Mutating a nanobody against a DUF6756 family protein

The target is a DUF6756 family protein from Pseudomonadota, or possibly one domain of it. Its binding site combines several strands with the end of a helix and an adjoining loop.

Target sequence: MEDLDGDDFKAELSIALNNCGLSDQQPGNRAELLEKIKSTFFDGNLRAWWTNFKVKPTILRYEDDSGYLHLAELAPSSARNVWFVVDEGSEEKFIFDAPIEAISEIIKECRFFEYYVVPKDFSWVLAENDHGDLLFVTGKTGAVPR

Starting nanobody (VHH) sequence: QLQLVETGGGLVKPGGSLRLSCVVSGFTINNNLMAWVRQAPGKELEWVSSIIPVFEKTYYEDSVKGRFTISTDNAKNTLYLQMSSLKPEDTAVYYCARTFQVTSPYGLDHWGQGTQVTVSS

On the target, one strand runs from T58 to Y62, and others carry W124, L126 and F136 to T138. The helix holds E73 and L74, followed by A75 and P76 in the loop. The nanobody's CDR1 and CDR3 loops meet the first strand, while CDR2 reaches the largely hydrophobic surface around target L74 and F136.

Numbering is sequential along each chain and follows no antibody scheme. All structures and binding outcomes here are computed rather than measured. Each trial mutates the working design, the best nanobody so far, and is compared with it.

What happens with K57→H in CDR2 and T99→M in CDR3? The modelled interface deteriorates sharply. Beforehand, K57 rests against target L74 and hydrogen-bonds to the backbone of target A75, while T99 only grazes target I59. Histidine may lack the reach for that bond, but the variant has no reliable pose, and neither mutation can be singled out.

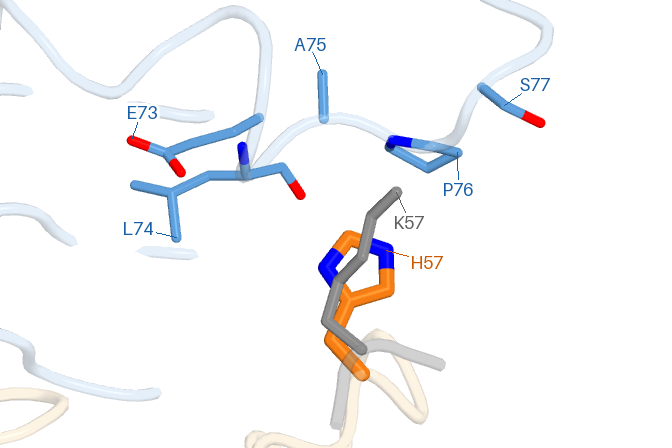
K57→H near target L74 and A75, with the old side chain gray, the new one orange and target residues blue. The close-ups each come from a single predicted structure, whose polar contacts are dashed; the text counts only contacts that most of the models share.

How does N32→L in CDR1 fare alongside I52→W and V54→W in CDR2? The set is strongly disfavored by the calculation. In the working design, N32 brushes target T58, I52 lies against target L60, and V54 meets target F136 and T138. Two tryptophans plausibly crowd these contacts, although their placement is too uncertain to show it.

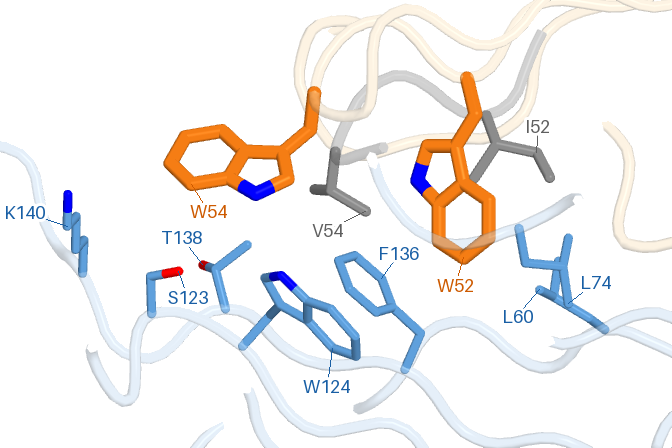
I52→W and V54→W beside target L60, F136 and T138.

What about N31→I in CDR1 with F100→W in CDR3? This pair is predicted to be deleterious. N31 bonds to target T58 through its backbone. F100 lies against target I59 and R61 and shares a backbone hydrogen bond with the latter. New side chains could in principle keep such bonds, so altered shape may be the trouble, but no dependable pose emerges.

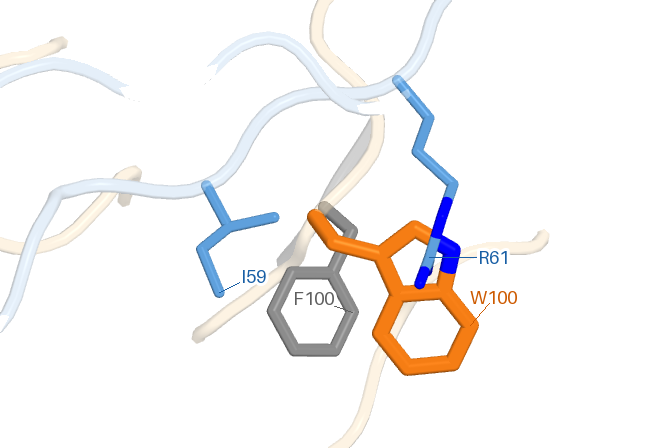
F100→W next to target I59 and R61.

What does N30→G in CDR1 do? The modelled interface improves, and this becomes the working design. Neither residue makes a steady contact with the target, and F55 loses its contact with target L126, so the contacts do not explain the gain. Glycine may let the loop adopt a more comfortable backbone shape.

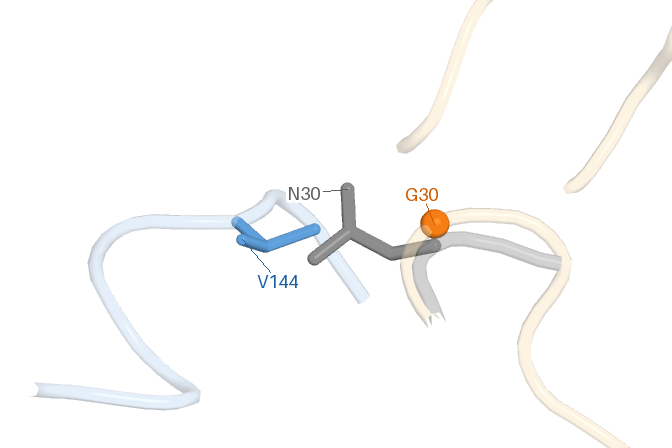
N30→G, shown with target V144.

How does the calculation treat T28→H, I52→T and F100→P, one in each CDR? It disfavors them. T28 has no regular partner, but I52 now touches target L60 and F136. Proline removes the ring of F100 and has no amide hydrogen, which could upset backbone pairing with target R61. That remains an inference, because the variant cannot be placed with confidence.

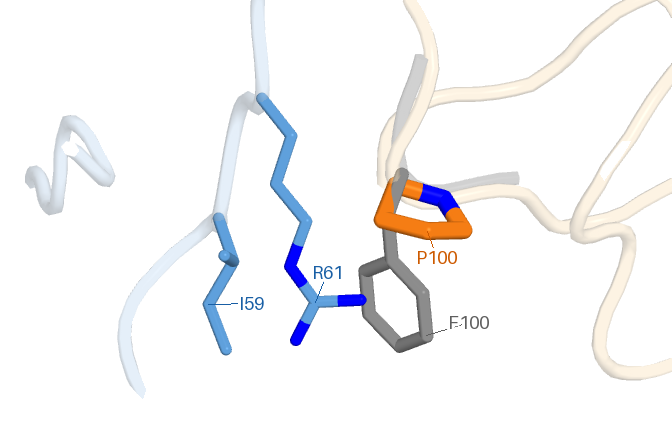
F100→P laid onto the earlier design's pose, beside target I59 and R61.

What follows from I52→V and F55→L in CDR2, with Y106→T in CDR3? Together they are predicted to be beneficial, and all are carried forward. V52 keeps target L60 but lets go of F136. L55 retains target L74, P76 and F136 while losing W124, and position 106 has no stable contact before or after. Elsewhere, V102 gains a backbone hydrogen bond with target R61, which may offset the reduced packing.

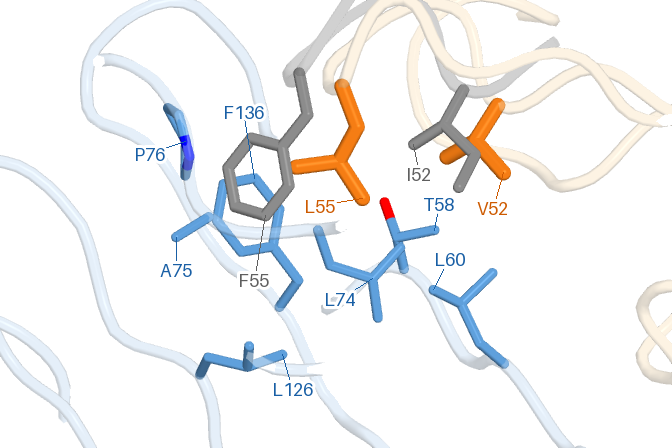
I52→V and F55→L among target L60, L74, P76 and F136.

What if L33→D in CDR1 accompanies S104→Y in CDR3? The modelled interface deteriorates greatly. L33 normally leans on target L60, whereas S104 only skims target E63. The variant's pose is unresolved, but a charged aspartate would be costly to bury against leucine. The bulky tyrosine may also contribute.

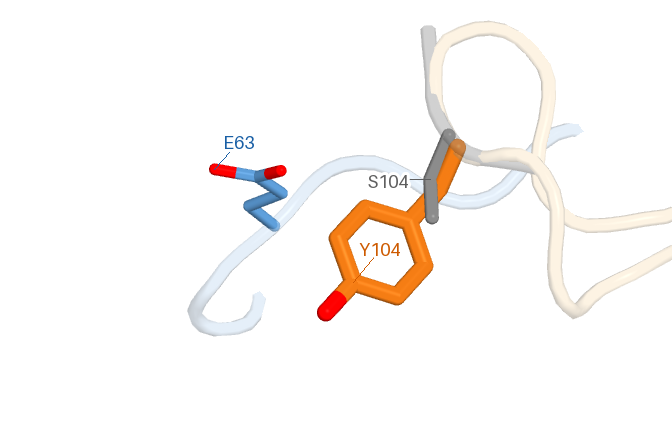
S104→Y overlaid on the earlier design's pose, near target E63.

How do L33→V and L55→F compare with the working design? They are favored by the calculation, and both are kept. V33 still touches target L60, and the restored F55 adds target A75 and W124 to its contacts, as suits a broad ring on a hydrophobic surface. The nanobody shifts: V52 trades target L60 for F136, K57 bonds to the backbone of target A75, and Y59 meets target E73. Meanwhile V102 loses target Y62 and its backbone bond with target R61. Neither mutation can take sole credit for this rearrangement.

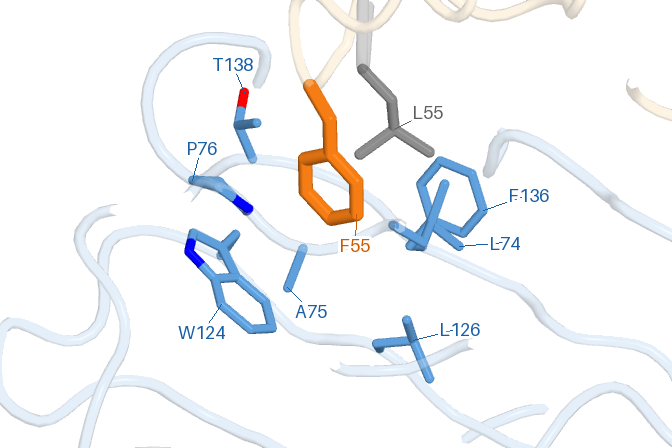
L55→F amid target L74, A75, P76, W124 and F136.

What comes of V33→A with V52→I? The modelled interface improves, giving a new working design. A33 makes only glancing contact with target T58 and L60, I52 stays on target F136, and Q101 gains a hydrogen bond to the backbone of target R61. Less bulk at 33 may help the loops settle against the strand, though the larger isoleucine could matter as well.

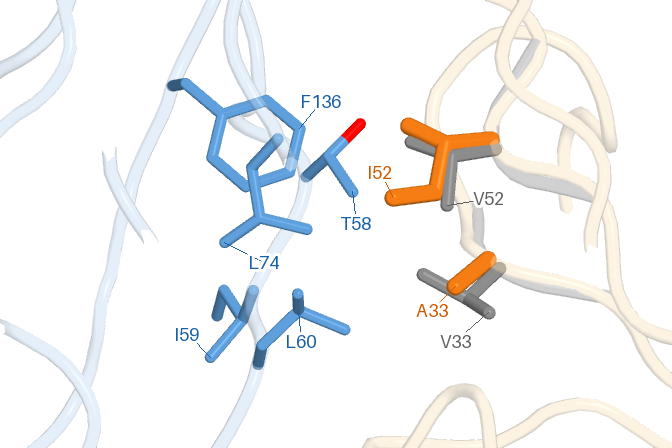
V33→A and V52→I with target T58, L60 and F136.

What is the effect of F100→Y, Q101→Y and V102→M, all in CDR3? The combination is predicted to be deleterious. Y100 preserves the contacts of phenylalanine, and M102 touches target L60 as valine does. Y101 lies against target R61 and Y62 but gives up the glutamine's hydrogen bond to the backbone. Added packing may be a poor exchange for that bond.

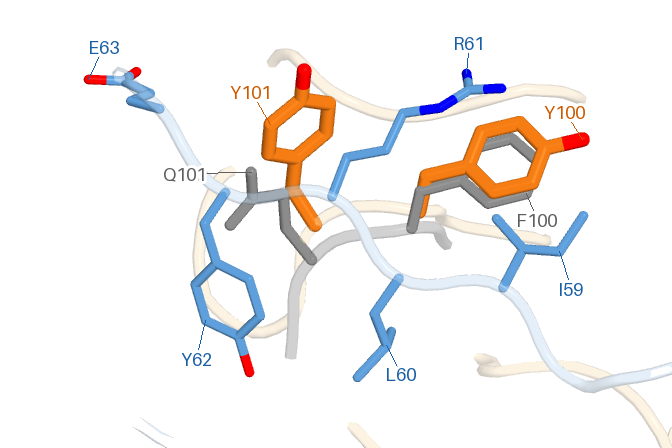
F100→Y and Q101→Y along target I59, R61 and Y62.

How do V54→N and F55→N fare in CDR2? The calculation strongly disfavors them. V54 ordinarily covers target F136, V137 and T138, while F55 spans target L74, A75, P76, W124, F136 and T138. N54 loses target V137 and bonds to T58. N55 bonds to the backbone of target L74 but packs only against F136, and V102 also leaves target L60. The new hydrogen bonds apparently cannot repay the lost hydrophobic burial.

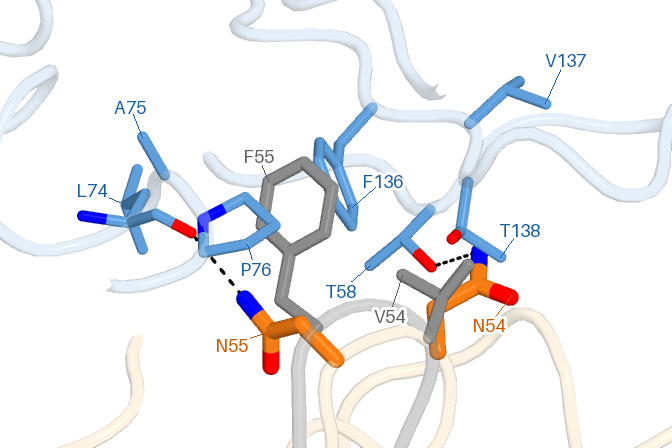
V54→N and F55→N near target T58, L74, F136 and T138.

What happens when A33→L is paired with K57→R? The modelled interface deteriorates markedly. L33 regains packing against target L60, and V102 reaches target Y62. K57 bonds to the backbone of target E73 and A75 and rests on P76; arginine keeps those bonds, adds one to target L74 and moves its packing there. These contacts do not account for the decline, a reminder that more contacts need not mean a better fit.

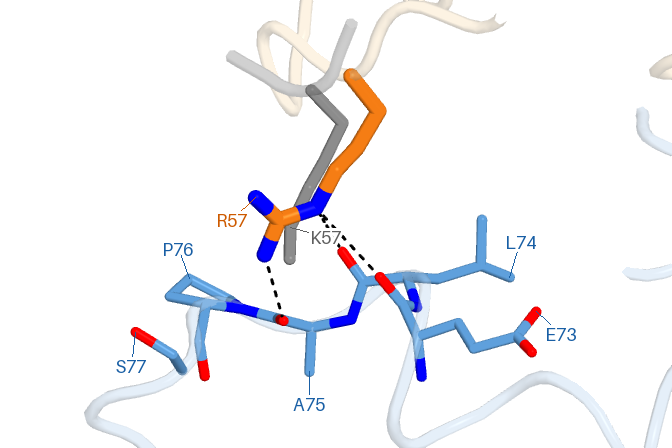
K57→R beside target E73, L74, A75 and P76.

What about V54→A with L108→I in CDR3? This trial is predicted to be neutral, and the working design stays as it is. Alanine gives up valine's packing on target F136, V137 and T138, merely brushing target T58 and T138. Position 108 has no lasting contact either way. The packing at 54 therefore seems to contribute little, unless the other mutation compensates.

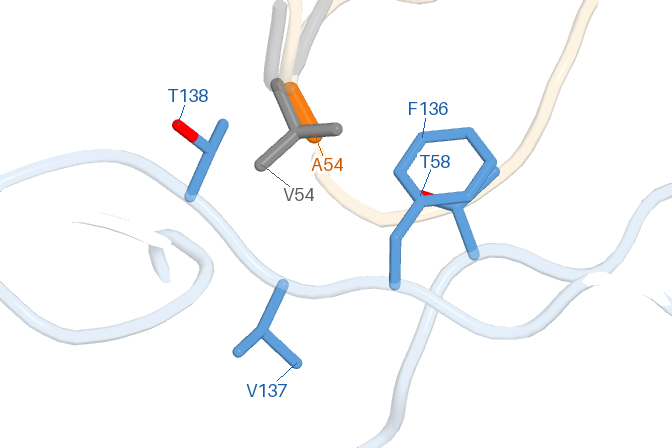
V54→A with target T58, F136, V137 and T138.

Where do V54→L and K57→F lead? They are predicted to be highly deleterious. L54 only grazes target T138. F57 cannot make lysine's side-chain hydrogen bonds and lies on target P76, W124 and F136, while F55 loses target L74, A75 and P76 and picks up V137. The two rings appear to compete for one surface. New contacts from I52 to target T58 and from Y59 to the backbone of target L74 do not make up the difference.

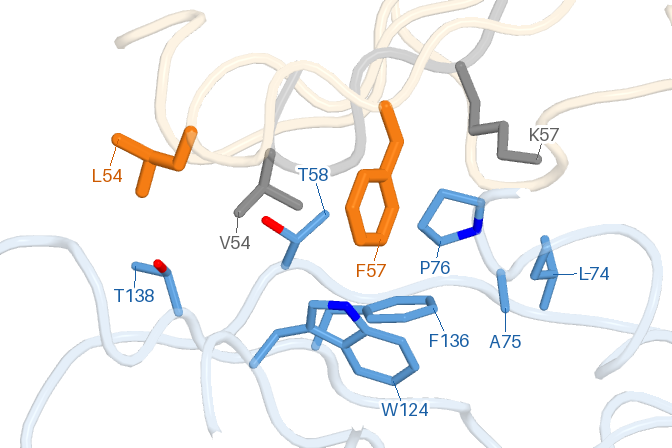
V54→L and K57→F near target P76, W124, F136 and T138.

What does I52→T do by itself? It is heavily disfavored by the calculation. Isoleucine presses against target F136, whereas the threonine variant yields no trustworthy pose. Valine is about the size of threonine and appears here in favored designs, so the polar hydroxyl is a likelier cause than the smaller size.

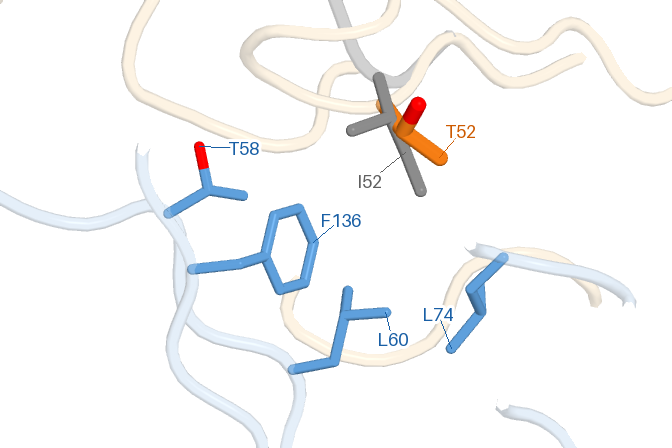
I52→T placed on the earlier design's pose, near target L60 and F136.

How does A33→L behave together with F55→N? The modelled interface deteriorates severely. L33 again reaches target L60, and N55 exchanges the ring's broad coverage for contact with target F136 and a bond to the backbone of target L74. The binder moves and gains some packing elsewhere, but K57 loses its bond to target A75 and Q101 its bond to target R61. Both mutations also occur in other strongly disfavored variants, so either may be responsible.

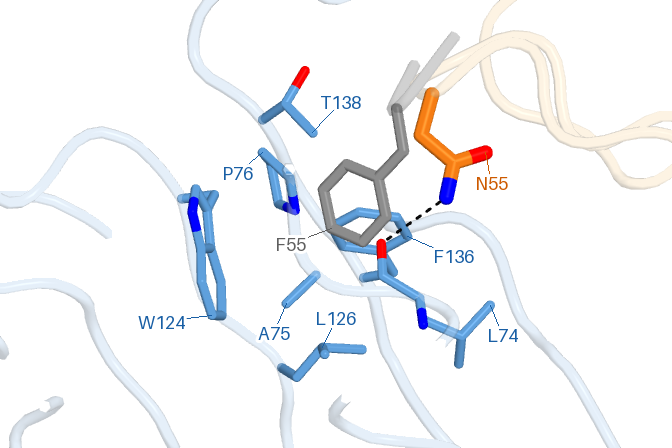
F55→N among target L74, P76, W124 and F136.

What is the result of F100→D alone? It is predicted to be strongly deleterious. Aspartate keeps the backbone bond and packing with target R61 and even forms a salt bridge to it, but loses target I59. The pose changes, and both F55 and K57 lose contact with target A75. An exposed charge pair seems a poor substitute for a ring lying across the strand.

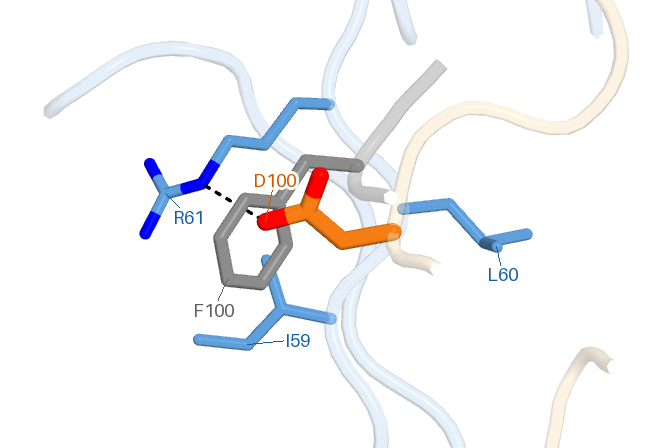
F100→D next to target I59, L60 and R61.

How does Y59→T in CDR2 affect the design? The calculation disfavors it. Tyrosine rests against target E73 in the helix, while the shorter threonine finds no steady partner. Q101 also loses its bond to the backbone of target R61, suggesting that this tyrosine helps steady the whole binder.

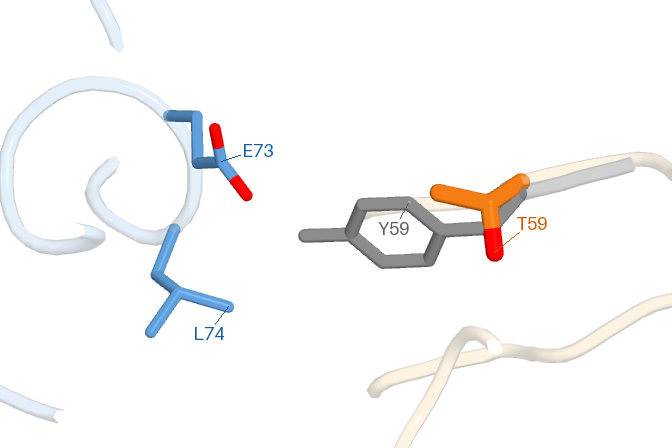
Y59→T beside target E73 and L74.

The best design overall is the working design reached with V33→A and V52→I. It differs from the start by N30→G, L33→A and Y106→T, since positions 52 and 55 return to their starting residues. Its interface is confidently modelled and greatly favored over the starting one.

Final nanobody sequence: QLQLVETGGGLVKPGGSLRLSCVVSGFTIGNNAMAWVRQAPGKELEWVSSIIPVFEKTYYEDSVKGRFTISTDNAKNTLYLQMSSLKPEDTAVYYCARTFQVTSPTGLDHWGQGTQVTVSS

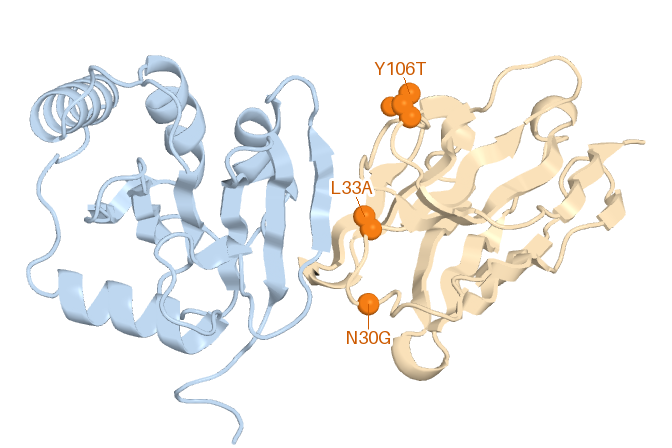
The whole final complex, with the target pale blue, the binder pale orange and side chains that differ from the start as orange spheres.

The predictions favor a binder that covers this target's hydrophobic surface and hydrogen-bonds to the backbone on either side. In CDR2, that means isoleucine or valine at 52, a small nonpolar residue at 54, and phenylalanine at 55 over target L74, P76, W124 and F136, with leucine also workable there. K57 supplies bonds to the backbone of target E73 and A75, and Y59 reaches the helix. Along the target strand from T58 to R61, the favored arrangement uses the backbone of binder N31, the ring and backbone of F100, a hydrogen bond from Q101 and packing from V102. Glycine is favored at 30, and a small nonpolar residue appears to suit 33, although that position never changes alone.

The predictions argue against threonine at 52 or 59 and aspartate at 100. With less certainty, because the mutations come in groups, they also discourage bulky residues at 52 and 54, asparagine at 54 and 55, charge at 33, and the other replacements tried for K57 and F100. Wherever these trials trade hydrophobic packing for a polar side chain's hydrogen bond or salt bridge, the calculation prefers the packing.